# Reading a nanobody interface, one substitution at a time

The target is a homotrimeric ring hydroxylase catalytic domain-containing protein from Pseudomonadota; the chain shown may be one domain of it. The binder is a nanobody of 115 residues.

Target sequence: MGNKIGWDHKSKWTIGNAEWKSTVRNVFRNPDRITRDGSRFVYEKTLPRTVGRTPEGEALTKVRVVVESNGDLVTAFPQSVFRDVKTTDLIL

Starting nanobody: QVQLVESGGALVQPGGSLRLSCAASGFISSYPVMRWYRQAPGKEREWVAGMFIRINATSYEDSVKGRFTISRDDARNTVYLQMNSLKPEDTAVYYCNVGPLEDYWGQGTQVTVSS

The site combines a helix (W20 to R29), strands carrying I34, F41, Y43 and V67, a loop from E68 to L73, and I91 and L92 near the chain's end. It is greasy in places, with positive charge from K21, R25 and R29 and negative charge from E68 and D72.

In the starting nanobody, CDR1 brings P32 to F28 and R35 to the loop and D72. CDR2 lays F52, I55 and A57 against F41, while R54 and S59 bond to target backbone. CDR3 sets P100, L101 and E102 along the helix.

Each candidate below changes the working design, the best version so far. Structures and outcomes alike come from computation on modelled interfaces; nothing here was measured in a laboratory.

## R54D/I55V

Is the R54D/I55V candidate predicted to strengthen or weaken binding to the target? Both residues sit in CDR2. R54 hydrogen-bonds to the backbone of R29 and rests on P31 and L92; I55 lies against I34, F41 and I91.

Result: Predicted to weaken it. D54 keeps only a contact with I34, while V55 still reaches F41 and I91. Putting an acid beside greasy I34 is a likely cost, though the two substitutions were not separated.

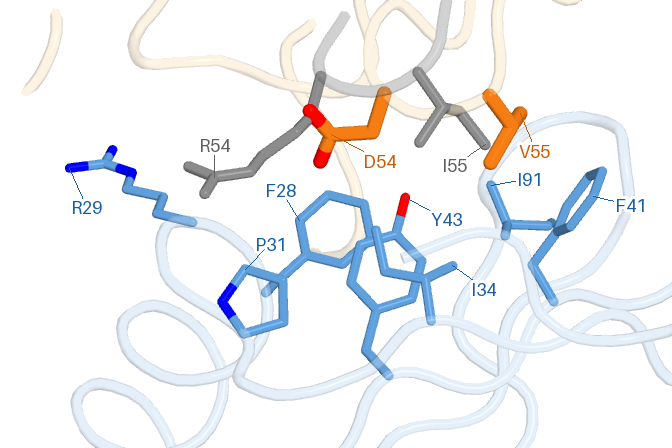
R54D/I55V in close-up, with the old side chains gray, the new ones orange and target residues including I34, F41 and I91 blue. Dashes in these pictures mark polar contacts in a single prediction; a bond that most other predictions lack is treated as absent in the text.

## I55V/L101F

Imagine a version of the working design that differs only by I55V/L101F. How would its affinity for the target compare? I55 touches I34, F41 and I91; L101, in CDR3, touches K21, V24 and R25 on the helix.

Result: Comparable predicted affinity, roughly unchanged. V55 keeps all three partners. F101 trades K21 for F28 and L73, so one greasy side chain probably stands in for another at little net gain.

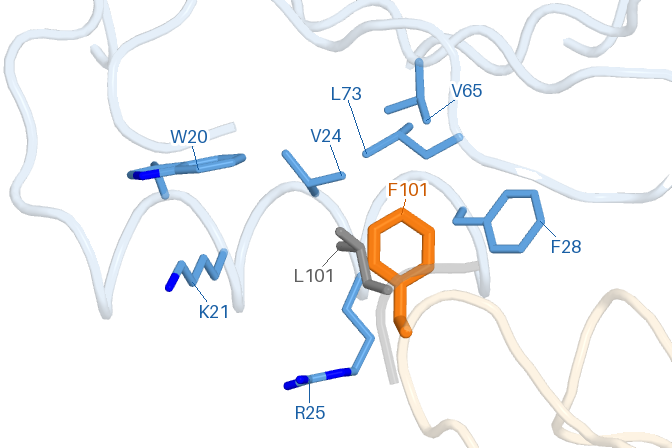
L101F beside V24, R25, F28 and L73 of the target.

## S30D/L101Y

Would the S30D/L101Y candidate be preferred over the working design for engaging the target? S30, in CDR1, only grazes R29. L101 contacts K21, V24 and R25.

Result: No; neither is predicted to bind better. D30 gains a hydrogen bond to R29 through its own backbone, and Y101 bonds to the backbone of K21 while giving up V24. The polar gains may simply offset the lost greasy contact.

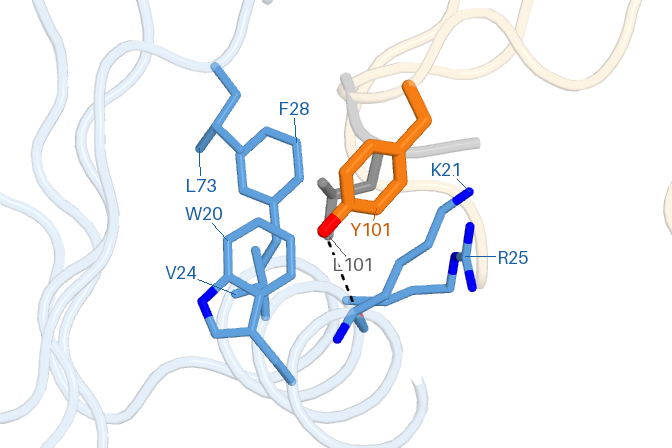
L101Y beside K21, V24 and R25 of the target.

## P32S/F52L/I55M/S59P

Is the P32S/F52L/I55M/S59P candidate predicted to strengthen or weaken binding? P32 rests on F28. F52 spans F41, Y43, V67, S69 and G71, I55 sits near I34, F41 and I91, and S59 hydrogen-bonds to the backbone of S69.

Result: Predicted to weaken it, by a large margin. L52 keeps only F41, S32 and P59 make just glancing contact, and M55 adds Y43. Proline cannot replace serine's side-chain hydrogen bond, which may be part of the loss; the shares of the four substitutions are unknown.

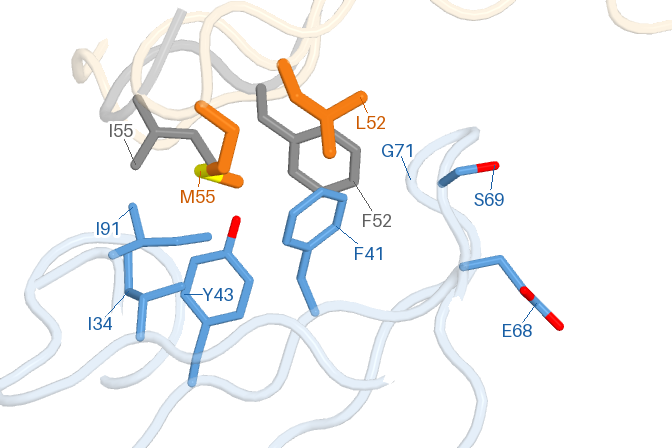
F52L and I55M among I34, F41, Y43 and I91 of the target.

## S30N/Y31I/V33F/E102Y

Imagine a version of the working design that differs only by S30N/Y31I/V33F/E102Y. How would its affinity compare? In CDR1, S30 and Y31 graze R29 and V33 grazes G71. In CDR3, E102 forms a salt bridge with R29.

Result: Comparable affinity is expected, roughly unchanged. F33 now lies on N70 and G71, and I31 loses its slight contact. Y102 gives up the salt bridge but hydrogen-bonds to R29 and to the backbone of R25, which plausibly compensates.

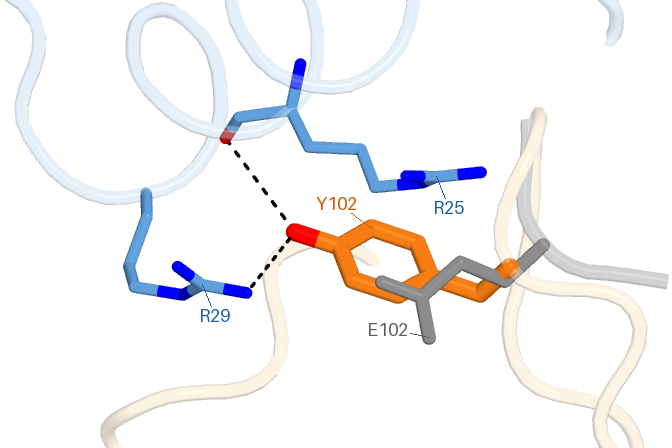
E102Y beside R25 and R29 of the target.

## A57Y/E102F

Would the A57Y/E102F candidate be preferred over the working design? A57, in CDR2, makes a small contact with F41. E102 holds its salt bridge with R29.

Result: Yes, it is predicted to bind better, and it becomes the working design. Y57 covers both F41 and S69, and F102 spreads over R25, F28 and R29. Larger aromatic surfaces probably more than repay the lost charge pair, though the pair of substitutions shares the credit.

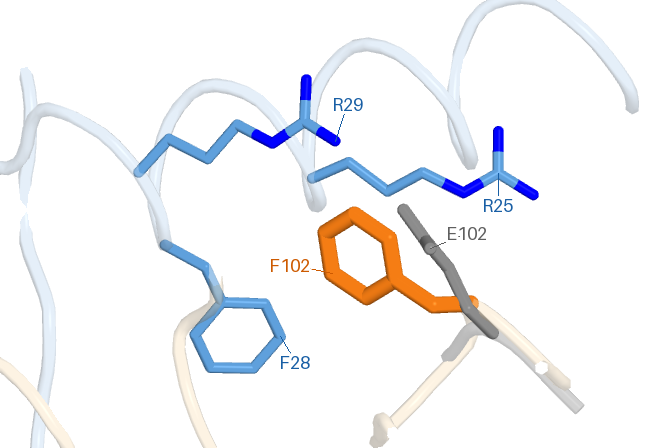
E102F against R25, F28 and R29 of the target.

## L101R/F102R

Is the L101R/F102R candidate predicted to strengthen or weaken binding? L101 touches V24 and L73, and its backbone hydrogen-bonds to R25. F102 covers R25, F28 and R29.

Result: Predicted to weaken it. R101 has no lasting contact with the target, and R102 only brushes D72. Two more positive charges near K21, R25 and R29 are likely to be repelled.

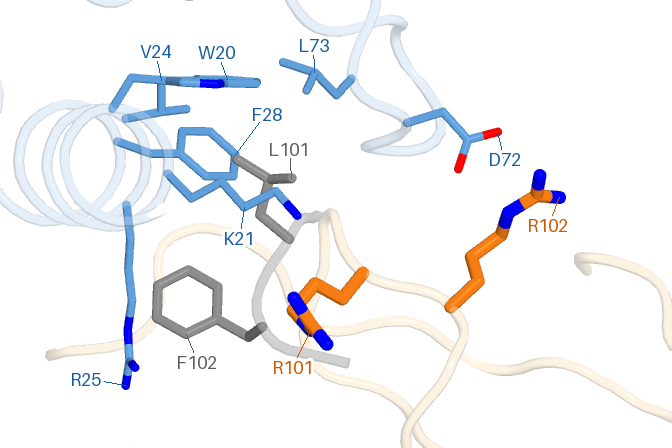
L101R and F102R near K21, R25, F28 and D72 of the target.

## V33Q/R35S/F52I/R54N

Imagine a version of the working design that differs only by V33Q/R35S/F52I/R54N. How would its affinity compare? V33 touches G71. R35 bonds to the backbone of N70 and G71 and forms a salt bridge with D72. F52 covers F41, V67, S69 and G71, and R54 bonds to the backbone of R29.

Result: Much lower predicted affinity than the reference. Q33 gains a hydrogen bond to the backbone of N70, but S35 loses the salt bridge, I52 retains only F41, and N54 has only slight contacts. Uncharged serine cannot pair with D72, one probable cause among several.

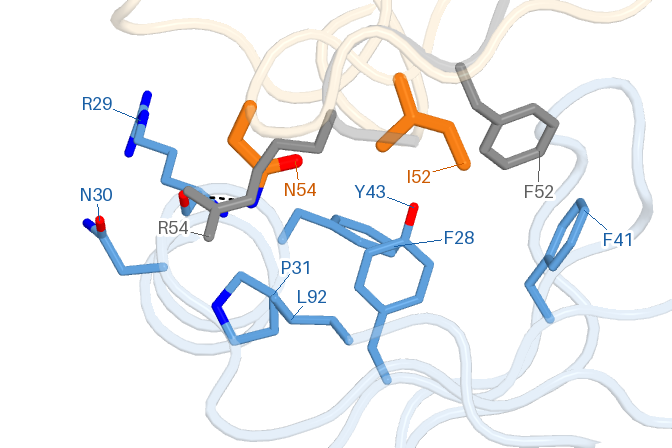
F52I and R54N near R29, P31 and F41 of the target.

## R35N/L101M

Would the R35N/L101M candidate be preferred over the working design? R35 makes the same loop bonds and salt bridge as before; L101 sits on V24 and L73.

Result: No, the reference is predicted to bind better. M101 keeps its old contacts and adds W20 and K21, whereas N35 merely grazes N70. That points to the loss of arginine's charge and reach, though the substitutions came together.

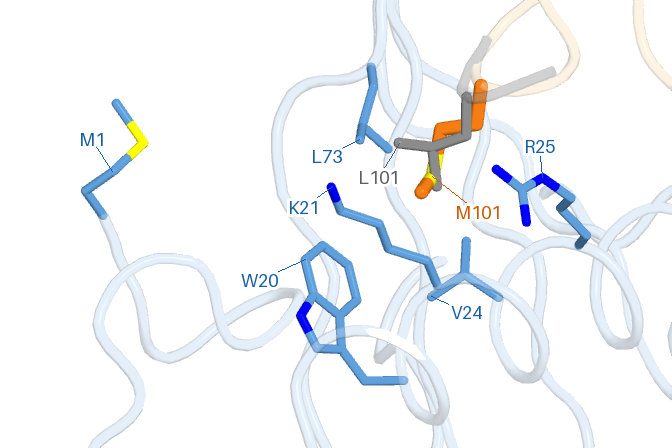
L101M among W20, K21, V24 and L73 of the target.

## V33G/P100K

Is the V33G/P100K candidate predicted to strengthen or weaken binding? V33 touches G71, and P100, in CDR3, rests on F28, G71 and L73.

Result: Predicted to weaken it, and by a lot. G33 touches nothing lasting, and K100 only skims D72. S29, S30 and Y31 pick up contacts with R25 or R29, yet L101 loses its bond to R25. A charged lysine is probably a poor replacement for proline beside F28 and L73.

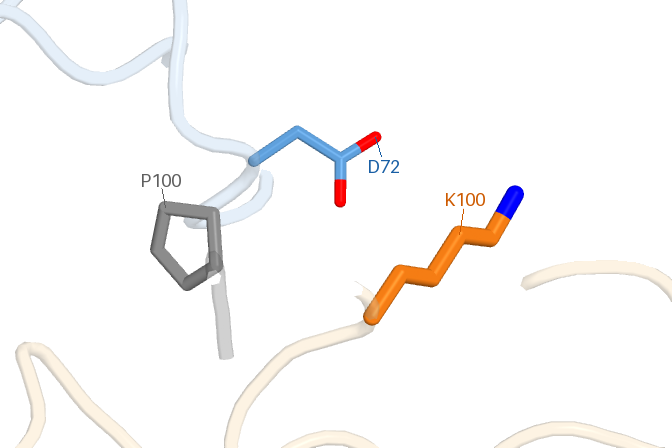
P100K near D72 of the target, with the old binder laid onto the new pose.

## P100N/F102Y

Imagine a version of the working design that differs only by P100N/F102Y. How would its affinity compare? P100 lies on F28, G71 and L73; F102 covers R25, F28 and R29.

Result: Lower predicted affinity than the reference. N100 moves to R25, and Y102 turns to D72, hydrogen-bonding with it. Meanwhile R35 loses its salt bridge with D72. The new polar contacts probably do not make up for the lost greasy ones.

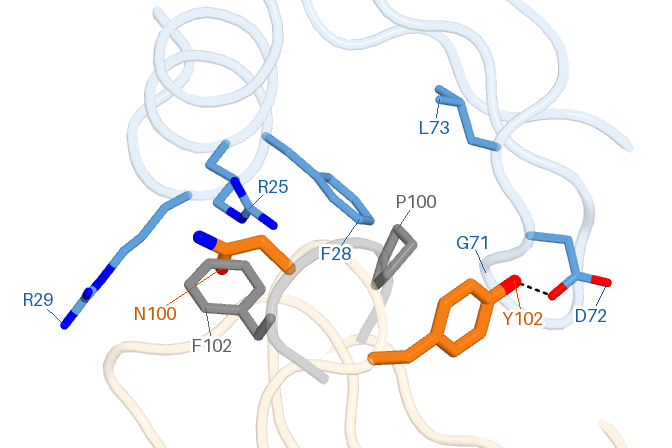
P100N and F102Y near R25, F28 and D72 of the target, with the old binder laid onto the new pose.

## P32W/Y57M/S59G/L101Q

Would the P32W/Y57M/S59G/L101Q candidate be preferred over the working design? P32 touches F28, Y57 covers F41 and S69, S59 bonds to the backbone of S69, and L101 contacts V24 and L73.

Result: No, the reference is predicted to bind far better. The model does not settle on a reliable placement for this candidate, so its new contacts cannot be read, and nothing shows which substitution is responsible.

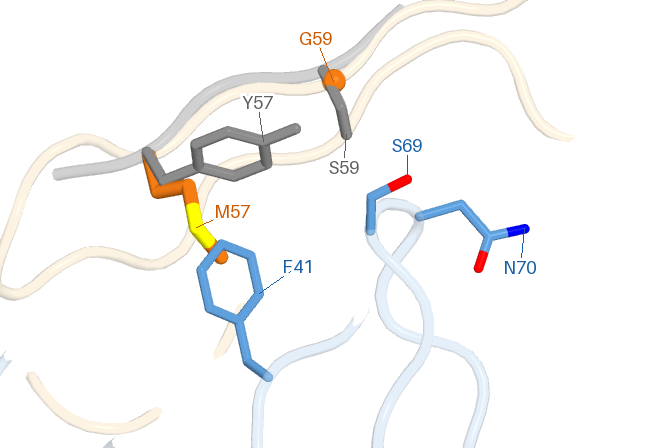
Y57M and S59G near F41, S69 and N70 of the target, with the candidate laid onto the earlier design's pose.

## R35K/F52L/I55W/F102L

Is the R35K/F52L/I55W/F102L candidate predicted to strengthen or weaken binding? R35 holds D72 and the loop backbone, F52 covers F41, V67, S69 and G71, I55 touches I34, F41 and I91, and F102 covers R25, F28 and R29.

Result: Predicted to weaken it severely. W55 gains many contacts, including a hydrogen bond to Y43. K35 keeps the salt bridge but not the backbone bonds, L52 keeps only F41, and L102 only R25. Smaller side chains at 52 and 102 may leave surface uncovered, but the contacts do not apportion the blame.

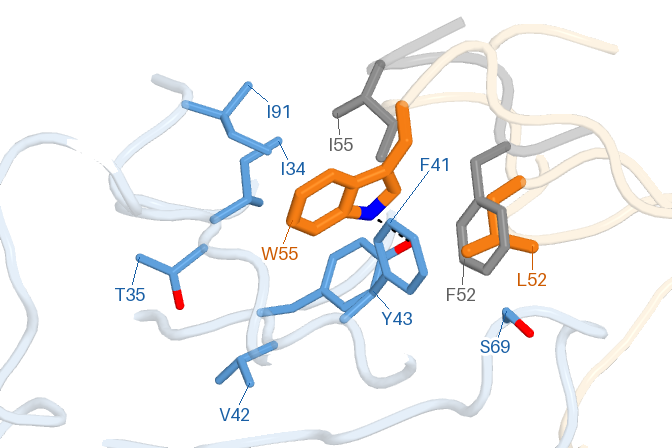
I55W and F52L among I34, F41, Y43 and I91 of the target.

## F52Y/P100E

Imagine a version of the working design that differs only by F52Y/P100E. How would its affinity compare? F52 covers F41, V67, S69 and G71; P100 rests on F28, G71 and L73.

Result: Far lower affinity than the reference is predicted. This is surprising from the contacts alone: Y52 gains hydrogen bonds to the backbone of E68 and G71, and E100 forms salt bridges with R25 and R29. Elsewhere, R35, R54 and L101 each lose a hydrogen bond, but the contacts do not fully explain so large a drop.

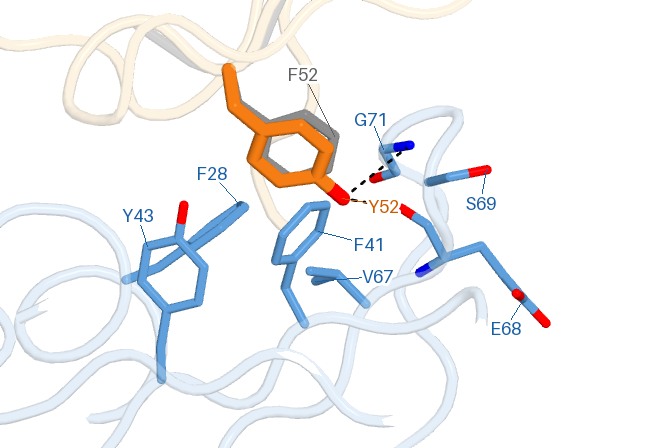
F52Y among F41, Y43, V67, E68 and G71 of the target.

## R54Y/S59Q

Would the R54Y/S59Q candidate be preferred over the working design? R54 bonds to the backbone of R29 and rests on P31; S59 bonds to the backbone of S69.

Result: No, the reference is predicted to bind better. Y54 reaches P31, I34 and L92, but Q59 only grazes S69. Both original hydrogen bonds are gone, which probably matters more than the added contact.

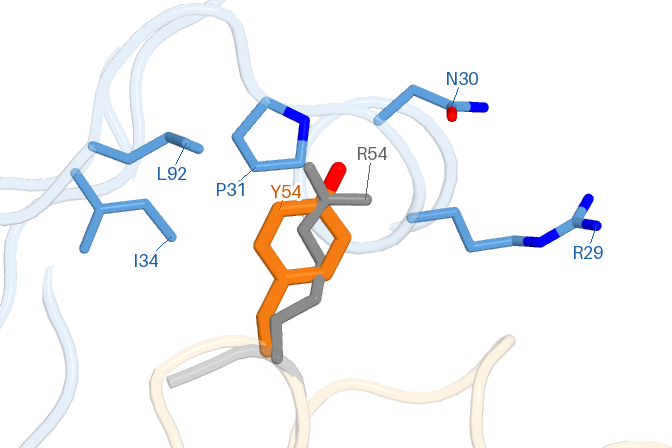
R54Y near R29, P31, I34 and L92 of the target.

## S30G/Y31I

Is the S30G/Y31I candidate predicted to strengthen or weaken binding? S30 hydrogen-bonds to R29 through its backbone, while Y31 has no lasting contact.

Result: Predicted to strengthen it, so this becomes the working design. Neither new residue gains a firm contact. Instead, neighboring F27 lies against R29 and the backbone of S29 bonds to it. Small, flexible glycine may let CDR1 settle closer, though I31 could contribute too.

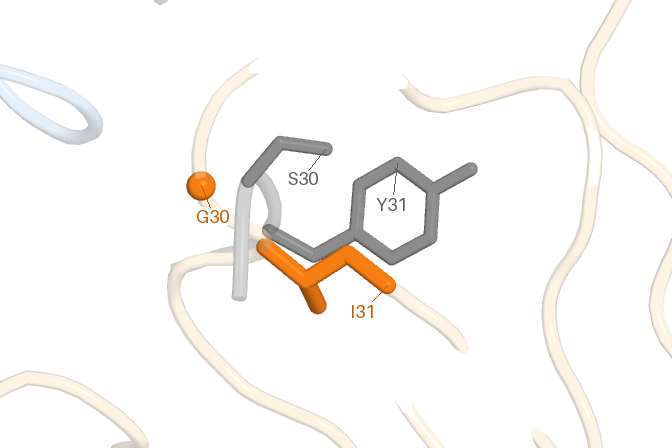
S30G/Y31I in CDR1, where no target residue is close enough to be drawn.

## V33F/F52L/R54I/N56G

Imagine a version of the working design that differs only by V33F/F52L/R54I/N56G. How would its affinity compare? V33 touches G71, F52 spans F41, Y43, V67, S69 and G71, R54 bonds to the backbone of R29 and touches P31 and I34, and N56 makes no lasting contact.

Result: Higher predicted affinity than the reference, and the candidate is carried forward. F33 now covers V67, N70 and G71, I54 meets I34 and L92, and L52 keeps F41. G56 still touches nothing. Greasy isoleucine probably suits I34 and L92, but I55 loses contacts, and the gain cannot be assigned to one substitution.

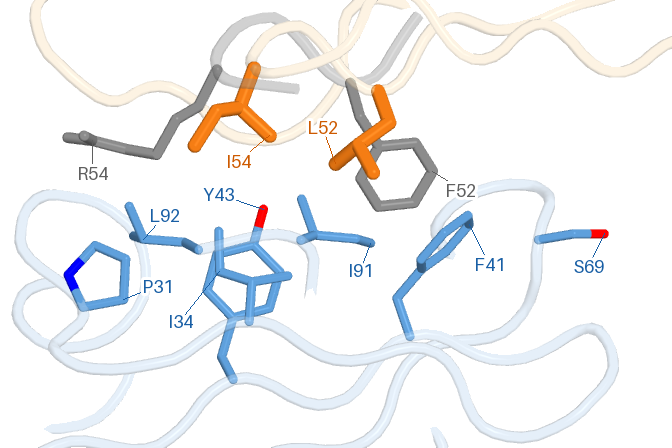
F52L and R54I near I34, F41 and L92 of the target.

## G30S/L52F

Would the G30S/L52F candidate be preferred over the working design? G30 grazes F28 and R29; L52 touches F41.

Result: No, the reference is predicted to bind far better. F52 regains Y43, V67 and S69, and I55 regains I34 and F41, yet F27 and S29 lose their bonds to R29. The bulkier phenylalanine may fit less well now that F33 is present, but the contacts alone do not settle it.

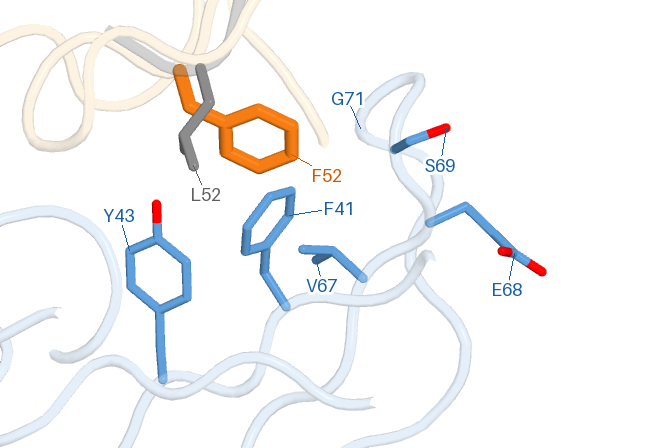
L52F among F41, Y43, V67 and S69 of the target.

## G30K/Y57L/L101I/F102W

Is the G30K/Y57L/L101I/F102W candidate predicted to strengthen or weaken binding? G30 grazes F28 and R29, Y57 covers F41 and S69, L101 touches V24 and L73, and F102 covers R25, F28 and R29.

Result: Predicted to weaken it markedly. W102 keeps all three partners, and I101 swaps L73 for W20 and R25. L57 drops S69, and K30 presses on R29 as F27 and S29 lose their bonds there. Like charges at K30 and R29 are a probable problem, though not an isolated one.

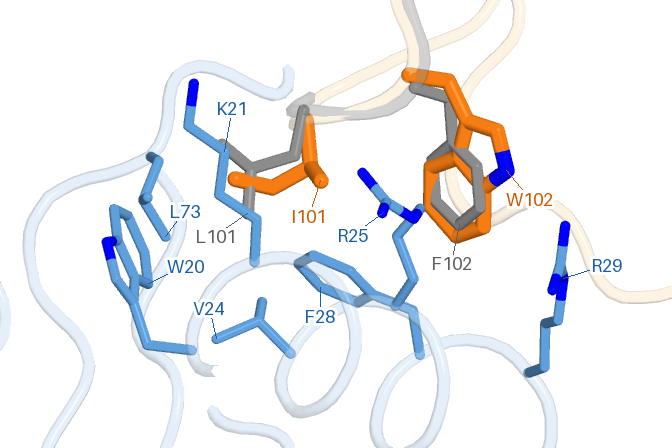
L101I and F102W among W20, V24, R25, F28 and R29 of the target.

## The best design overall

The best design is the one reached with V33F/F52L/R54I/N56G. It differs from the start by S30G, Y31I, V33F, F52L, R54I, N56G, A57Y and E102F, and is predicted to bind far better.

Final nanobody: QVQLVESGGALVQPGGSLRLSCAASGFISGIPFMRWYRQAPGKEREWVAGMLIIIGYTSYEDSVKGRFTISRDDARNTVYLQMNSLKPEDTAVYYCNVGPLFDYWGQGTQVTVSS

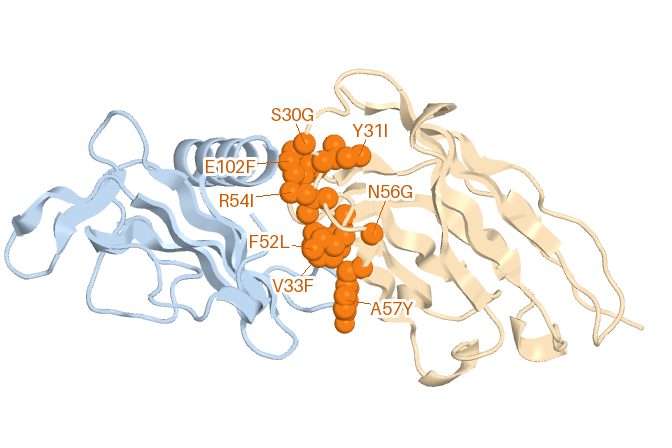
The whole final complex, with the target pale blue, the binder pale orange and the side chains that differ from the start shown as orange spheres.

## What this target wants from a binder

The predictions favor aromatic side chains at 57 and 102, over F41 and S69 and over R25, F28 and R29. Phenylalanine is the best-supported choice at 102: arginine, leucine and tryptophan all appear in weaker candidates, and tyrosine in an even one and a weaker one.

At 35, arginine is favored for joining D72 to the loop backbone; serine, asparagine and lysine all came with losses. Serine at 59 and proline at 100 also look worth keeping, since every replacement tried arrived in a weaker candidate. Position 101 tolerates leucine, and phenylalanine or tyrosine looked neutral; arginine there is best avoided.

In CDR1, glycine at 30 goes with F27 and S29 engaging R29, and phenylalanine at 33 covers the loop. At 54, isoleucine suits the greasy patch of I34 and L92, while aspartate appears unfavorable.

Position 52 is the least settled: leucine appears in both strong and weak candidates, so its value seems to depend on its neighbors. Most substitutions were tried in company, so these are leanings rather than rules. The broadest caution is that added contacts, even salt bridges, did not reliably bring a better prediction.